The target is the OriC-binding nucleoid-associated protein of Enterobacteriaceae, and the binder is an 88-residue miniprotein.

Target sequence: MTAQEYLLKFRKINSLESLEKLYDHLNYTLTDDQDIINMYRAADHRRAELVSGGRLFDLGQVPKSVWHYVQ

Starting binder sequence: SRWDFIKQYAKEVLKERGLSDEVVSRVLEEIERYKEKGKPMSSFNLFEIIMSALKEAGTKMSVKEAAKITEIIMRKAGEAEEAEEAAQ

Here is the predicted structure of the unmutated complex.
Amino acid sequence: MTAQEYLLKFRKINSLESLEKLYDHLNYTLTDDQDIINMYRAADHRRAELVSGGRLFDLGQVPKSVWHYVQ
Amino acid sequence: SRWDFIKQYAKEVLKERGLSDEVVSRVLEEIERYKEKGKPMSSFNLFEIIMSALKEAGTKMSVKEAAKITEIIMRKAGEAEEAEEAAQ
């Protein structure tokens, strides 16, 4: 499953708490290295979207200023 | 700074896990580059840095374990930054 496909799954989630629960579940259950990497990238991207008030960005296009709020 | 906390806990956590001086040094150097550029570091950026350092050093580690190490480092750094801000 691609990072874009994981991002679409994460976009059904609208809170950081729920995102982290789904991330923890996927990290535990996935076995394929590339799936884990793609999922991690998508989860990190979705976290940035949620801290910016739920604003949607194309994958890899999160403005650098938004990352200050994630950390 | 957030970079300094990430650097501190990266050193601590990677060494605690028995990773080589080569891996630790590669990770710390890249974190310092982010600080020098004033570039904030996402969890995914640190994850990529760690996996690249492991690959370059020939260290075998599962992707899941690298992800766990990344999350531990970022959590500790965030907690330390919050504690510093609350003390001001």

The site on the target is mostly helical. It includes Tyr23, Asn27, Tyr28, Asp33, Ile36, Ile37, Tyr40, Arg41, Asp44, Lys64 and Trp67, along with Leu30 in a loop. All structures and binding outcomes here are computed predictions, and none comes from an assay. Each round makes substitutions in the working design, the best binder so far, and is judged against it.

## Round 1

The binder's Phe47, in helix 3, rests against target Ile37 and Tyr40. Is changing phenylalanine 47 to glutamate predicted to disrupt association?

Result: Yes, severely. No reliable bound arrangement emerges, probably because a charged carboxylate is costly to bury against these largely nonpolar side chains.

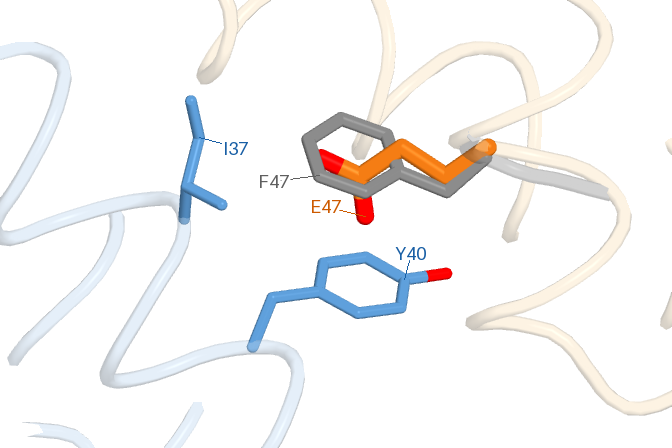
Phenylalanine 47 to glutamate, overlaid on the earlier design's pose near target Ile37 and Tyr40, with the old side chain grey, the new one orange and target residues blue. In every panel, a dashed line is a polar contact in that particular model; a bond that most other predictions lack is treated as absent in the text.

## Round 2

The binder's Ser42, in a loop, hydrogen-bonds to target Asp44 and touches Trp67. Would you expect changing serine 42 to threonine to help the binder engage the target?

Result: Yes, it is predicted to help, and this becomes the working design. Thr42 keeps the Trp67 contact but loses the hydrogen bond, so the contacts do not explain the gain.

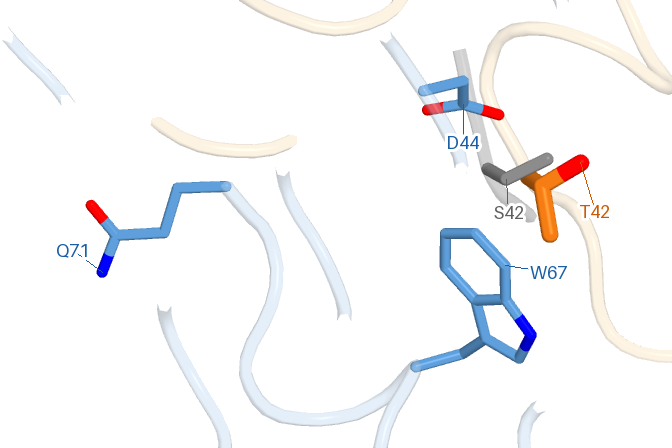
Serine 42 to threonine, with target Asp44, Trp67 and Gln71.

## Round 3

The binder's Phe47 still sits against target Ile37 and Tyr40. Can you tell whether changing phenylalanine 47 to tryptophan improves predicted affinity?

Result: No, predicted affinity drops. Trp47 touches the same pair, and binder Val63 now reaches Tyr40. However, binder Ser43 leaves Tyr40, Met51 leaves Ile37, and the backbone of Gly38 loses a hydrogen bond to target Lys64. The larger ring may push its neighbours out of place.

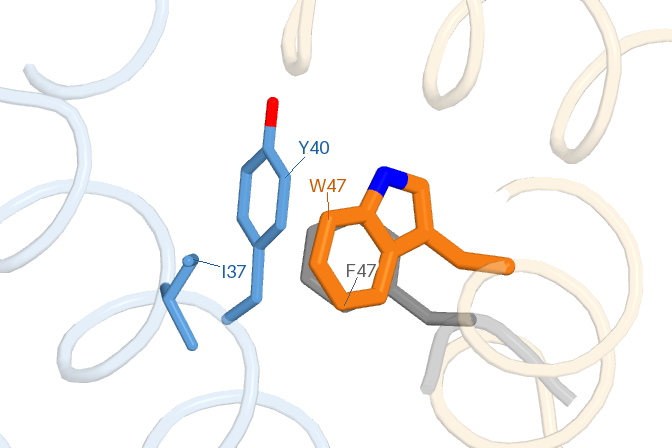
Phenylalanine 47 to tryptophan, with target Ile37 and Tyr40.

## Round 4

Does the modelled binder bind better on changing phenylalanine 47 to tyrosine, again beside target Ile37 and Tyr40?

Result: No, it is predicted to bind far worse. Tyr47 keeps both contacts, but binder Met51 parts from Ile37. The added hydroxyl may be unwelcome in a snug, nonpolar spot.

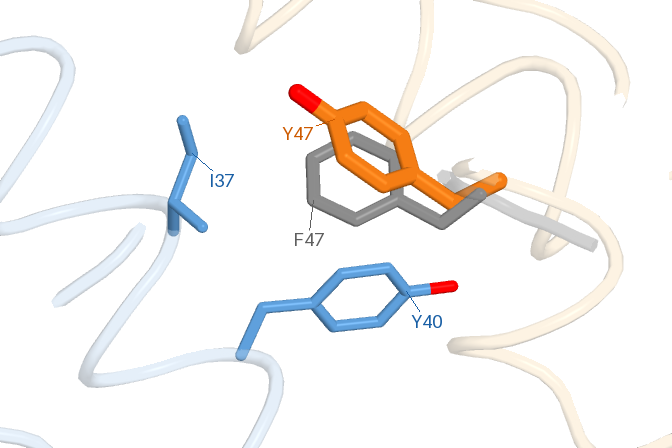
Phenylalanine 47 to tyrosine, with target Ile37 and Tyr40.

## Round 5

The binder's Phe44, in helix 3, lies across target Ile37, Tyr40, Arg41 and Asp44, and its backbone hydrogen-bonds to Asp44. Does changing phenylalanine 44 to serine favour predicted binding or disfavour it?

Result: It disfavours predicted binding. Ser44 keeps the backbone bond and adds another hydrogen bond to Asp44, but no longer reaches the other three residues. One polar contact apparently cannot replace the ring's broad surface.

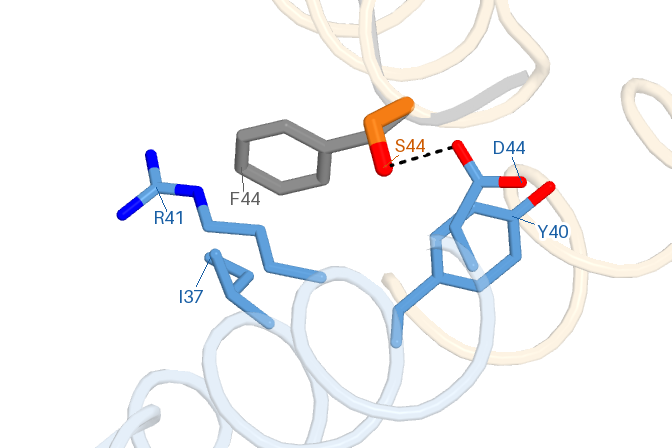
Phenylalanine 44 to serine, with target Ile37, Tyr40, Arg41 and Asp44.

## Round 6

The binder's Thr42 touches target Trp67, while its Glu71, in helix 4, lies against target Tyr23 and Tyr40. Does changing threonine 42 to aspartate and glutamate 71 to leucine make a weaker or stronger predicted partner?

Result: Much weaker, the model suggests. Both new residues keep those contacts, but Asp42 puts a negative charge near target Asp44, and binder Met51 loses Ile37. Repulsion is a plausible cause, though the leucine may share responsibility.

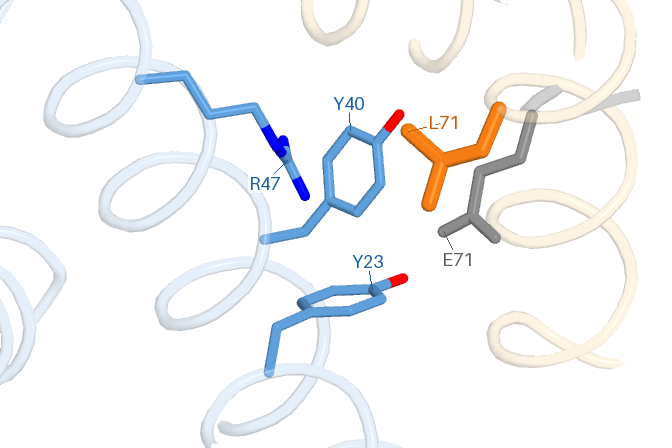
Glutamate 71 to leucine, with target Tyr23, Tyr40 and Arg47.

## Round 7

In the binder's helix 4, Val63 meets target Asp33, Ile36 and Ile37, and Glu71 meets Tyr23 and Tyr40. Does changing valine 63 to isoleucine and glutamate 71 to serine disrupt the modelled association?

Result: Yes, predicted association is badly disrupted. Ile63 retains all three partners, while Ser71 only grazes the tyrosines. Lost reach at 71 or crowding at 63 could be responsible.

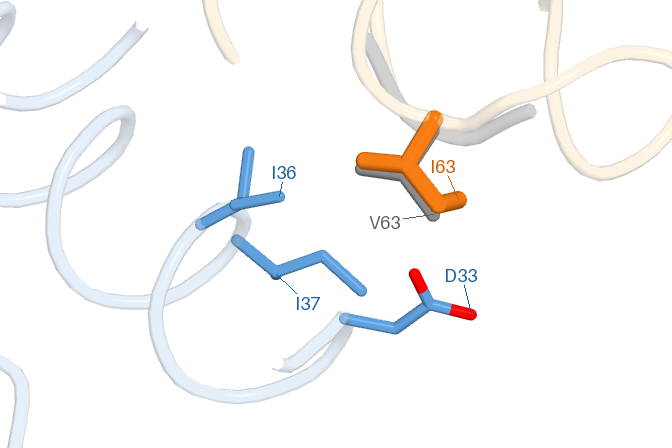
Valine 63 to isoleucine, with target Asp33, Ile36 and Ile37.

## Round 8

Would you expect changing phenylalanine 47 to glutamine, where the binder covers target Ile37 and Tyr40, to help engagement?

Result: No, it is predicted to hinder engagement greatly, and no dependable complex is found. Since glutamine is neutral, polarity seems to be a problem here even without glutamate's charge.

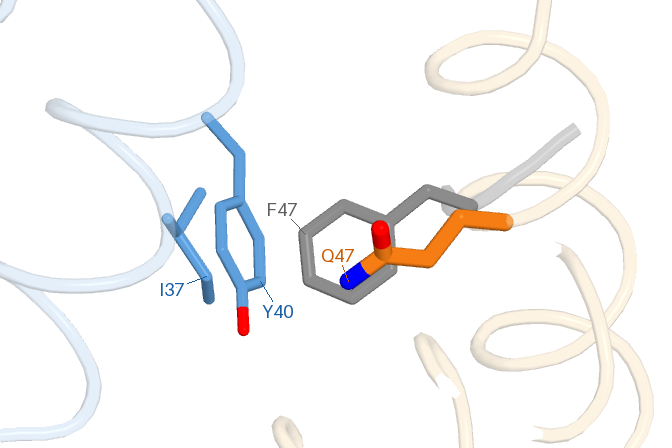
Phenylalanine 47 to glutamine, with target Ile37 and Tyr40.

## Round 9

The binder's Pro40, in a loop, leans on target Trp67. Can you say whether changing proline 40 to leucine improves computed affinity?

Result: No, computed affinity is about steady, and the proline stays. Leu40 touches both Trp67 and Lys64 of the target. This position seems to accept either nonpolar side chain.

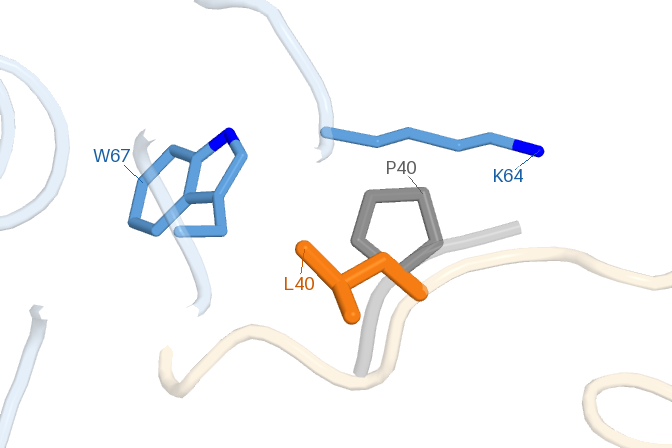
Proline 40 to leucine, with target Lys64 and Trp67.

## Round 10

The binder's Phe44 covers target Ile37, Tyr40, Arg41 and Asp44. Its Lys64, in helix 4, touches target Ile36 and hydrogen-bonds to the backbones of Asn27, Tyr28 and Leu30. Is binding predicted to be better on changing phenylalanine 44 to valine and lysine 64 to glutamate?

Result: No, predicted binding is far worse, with no trustworthy placement of the binder. Valine offers less surface, and glutamate cannot donate hydrogen bonds to backbone carbonyls as lysine does. This round cannot separate the two effects.

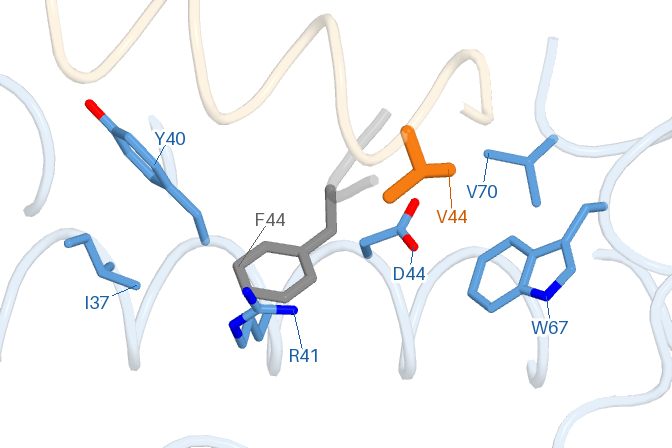
Phenylalanine 44 to valine, with target Ile37, Tyr40, Arg41, Asp44, Trp67 and Val70.

## Round 11

The binder's Ser43, in helix 3, touches target Tyr40, and its Glu71 touches Tyr23 and Tyr40. Does changing serine 43 to asparagine and glutamate 71 to proline favour or disfavour binding in the model?

Result: The pair disfavours modelled binding. Both new residues touch Tyr40, but position 71 loses Tyr23. Binder Thr70 gains a contact with Tyr40, and the backbone of Ala67 bonds to Tyr23. Proline may distort helix 4, although the asparagine cannot be cleared.

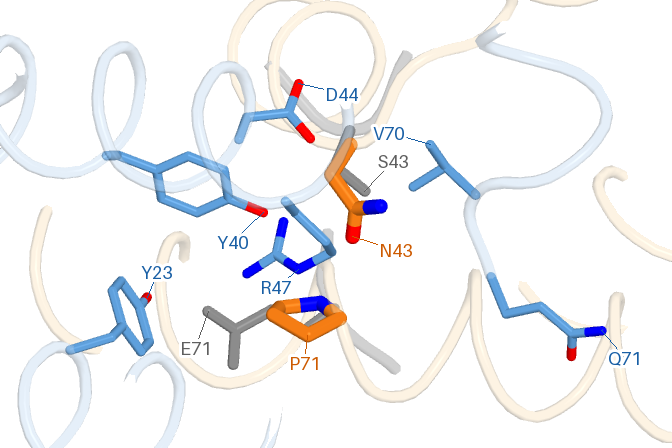
Serine 43 to asparagine and glutamate 71 to proline, with target Tyr23, Tyr40, Asp44, Arg47, Val70 and Gln71.

## Round 12

The binder's Phe44 spans target Ile37, Tyr40, Arg41 and Asp44. Does changing phenylalanine 44 to valine, on its own, give a weaker or stronger predicted partner?

Result: Far weaker, according to the prediction, again without a credible bound arrangement. This substitution alone could account for round 10, leaving the role of binder Lys64 unresolved. Valine may fare worse than serine because it loses the ring without offering a side-chain hydrogen bond, and its branched shape suits helices poorly.

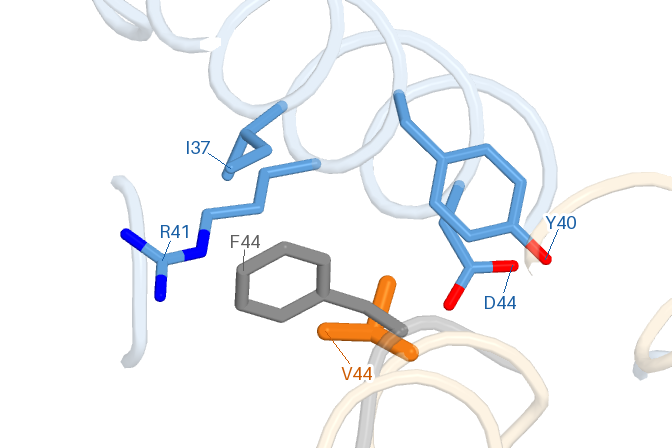
Phenylalanine 44 to valine, with target Ile37, Tyr40, Arg41 and Asp44.

## Round 13

Is changing phenylalanine 47 to methionine, at the binder's contact with target Ile37 and Tyr40, predicted to disrupt association?

Result: No, predicted association is essentially unaffected, and phenylalanine stays. Met47 keeps both contacts. Binder Thr42 now touches target Asp44, while Gly38 loses its backbone bond to target Lys64. Position 47 seems to need a nonpolar side chain of suitable size, aromatic or not.

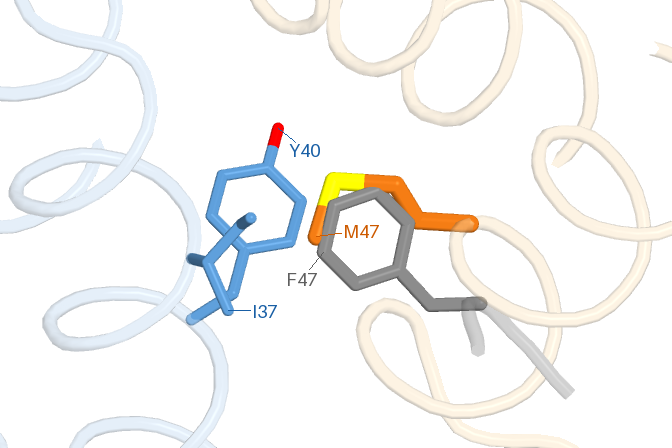
Phenylalanine 47 to methionine, with target Ile37 and Tyr40.

## Round 14

The binder's Phe47 touches target Ile37 and Tyr40, and its Glu71 touches Tyr23 and Tyr40. Would you expect changing phenylalanine 47 to methionine and glutamate 71 to glycine to help engagement?

Result: No, predicted engagement suffers greatly. Met47 keeps its contacts, with the same shifts at binder Thr42 and Gly38 as before. Gly71 makes no lasting contact, and binder Phe44 stops packing against target Asp44. Methionine alone is neutral, which points to the glycine: it removes a side chain from the tyrosines and may loosen the helix.

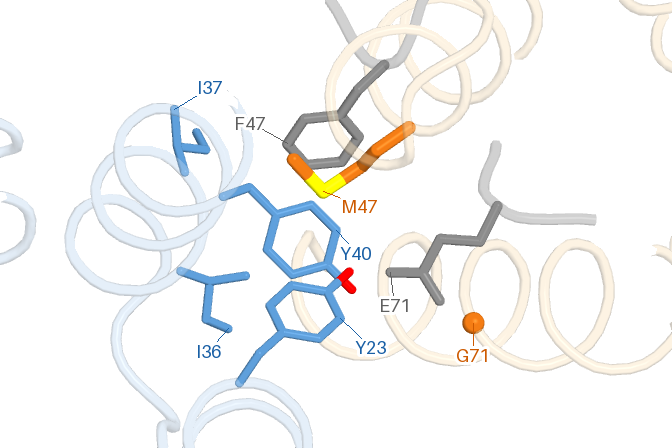
Phenylalanine 47 to methionine and glutamate 71 to glycine, with target Tyr23, Ile36, Ile37 and Tyr40.

## Round 15

The binder's Phe44 lies over target Ile37, Tyr40, Arg41 and Asp44. Can you tell whether changing phenylalanine 44 to tyrosine improves predicted affinity?

Result: Yes, predicted affinity improves, making this the working design. Tyr44 gives up Ile37 but keeps the other contacts and the backbone bond to Asp44. Binder Ser43 gains a hydrogen bond to target Tyr40, while Glu71 stops packing against that ring. Tyrosine preserves the broad aromatic surface, and its hydroxyl may suit the polar surroundings, though it forms no identified bond to the target.

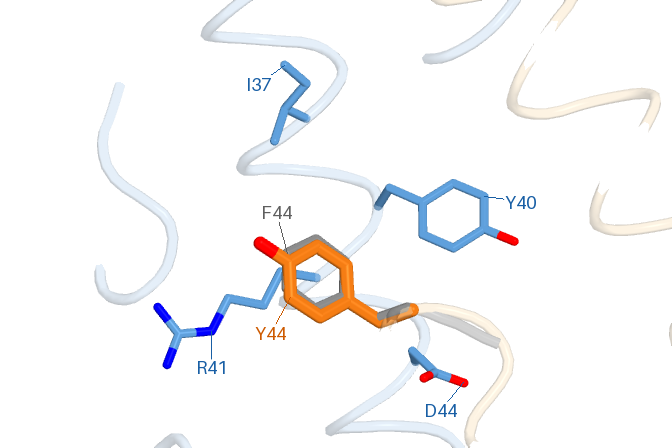
Phenylalanine 44 to tyrosine, with target Ile37, Tyr40, Arg41 and Asp44.

## Round 16

In helix 4, the binder's Val63 meets target Asp33, Ile36 and Ile37, and its Ala67 meets Tyr40. Does the modelled binder bind better on changing valine 63 to glutamine and alanine 67 to threonine?

Result: No, it is predicted to bind much worse, and no convincing complex forms. Glutamine brings a polar group to two isoleucines, and threonine may crowd Tyr40. Either could be the cause.

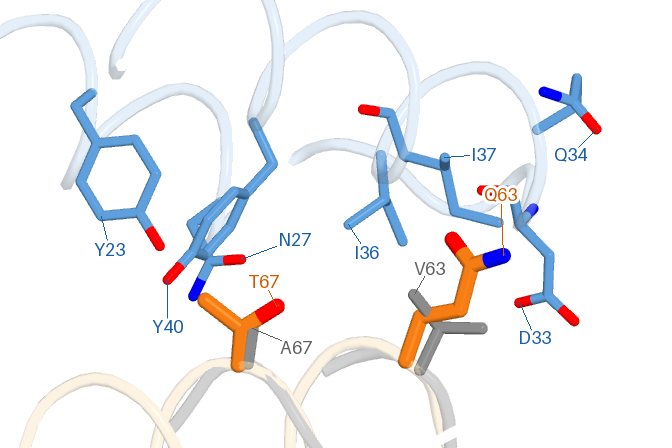
Valine 63 to glutamine and alanine 67 to threonine, overlaid on the earlier design's pose, with target Tyr23, Asn27, Asp33, Gln34, Ile36, Ile37 and Tyr40.

## Round 17

The binder's Ala67 touches target Tyr40, while its Glu81, further along helix 4, has no regular target contact. Does changing alanine 67 to serine and glutamate 81 to aspartate favour or disfavour predicted binding?

Result: Neither, the prediction suggests, so both are set aside. Ser67 keeps Tyr40 and adds a hydrogen bond to target Asn27, while Asp81 makes no steady contact. The new bond may merely repay the cost of taking a hydroxyl out of water.

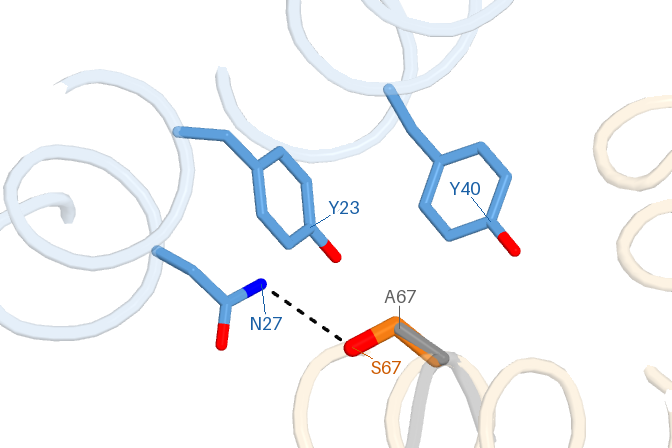
Alanine 67 to serine, with target Tyr23, Asn27 and Tyr40.

## Round 18

In helix 3, the binder's Glu48 has no steady target contact, and its Met51 touches target Ile37. Does changing glutamate 48 to methionine and methionine 51 to isoleucine make a weaker or stronger predicted partner?

Result: Stronger, the model indicates, and both substitutions join the working design. Met48 and Ile51 each touch Ile37. Binder Glu71 leaves target Tyr23 to pack against and hydrogen-bond with Tyr40, while Ser43 loses its bond to Tyr40. Fuller nonpolar cover of Ile37 is a likely reason, though neither substitution can be credited alone.

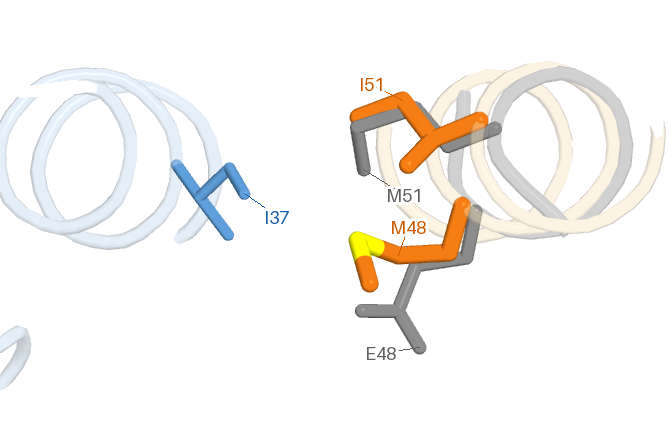
Glutamate 48 to methionine and methionine 51 to isoleucine, with target Ile37.

## The final design

The best design carries serine 42 to threonine, phenylalanine 44 to tyrosine, glutamate 48 to methionine and methionine 51 to isoleucine. It is predicted to bind far better than the starting design, with a confidently modelled interface.

Final binder sequence: SRWDFIKQYAKEVLKERGLSDEVVSRVLEEIERYKEKGKPMTSYNLFMIIISALKEAGTKMSVKEAAKITEIIMRKAGEAEEAEEAAQ

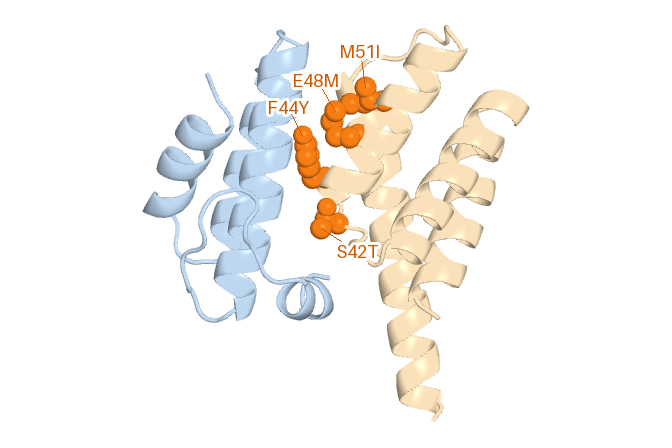
The whole final complex, with the target pale blue, the binder pale orange and the side chains that differ from the start as orange spheres.

## What the target wants

The predictions favour a nonpolar cluster around target Ile37 and Tyr40. Binder position 47 suits phenylalanine or methionine, with Met48 and Ile51 together extending the cover. Position 44 does best with an aromatic ring across target Tyr40, Arg41 and Asp44, tyrosine above phenylalanine. Beside target Trp67, threonine is preferred to serine at binder position 42, and either proline or leucine serves at 40.

On helix 4, the favoured design keeps Val63 against target Asp33 and Ile36, a small residue at 67, and Glu71 reaching target Tyr40. Its Lys64 bonds to the target backbone at Asn27, Tyr28 and Leu30. Evidence for these positions is less direct, since they change only in paired substitutions.

The predictions argue against glutamate, glutamine, tyrosine or tryptophan at binder position 47, serine or valine at 44, and glycine at 71. More tentatively, they also discourage a negative charge at binder position 42, next to target Asp44.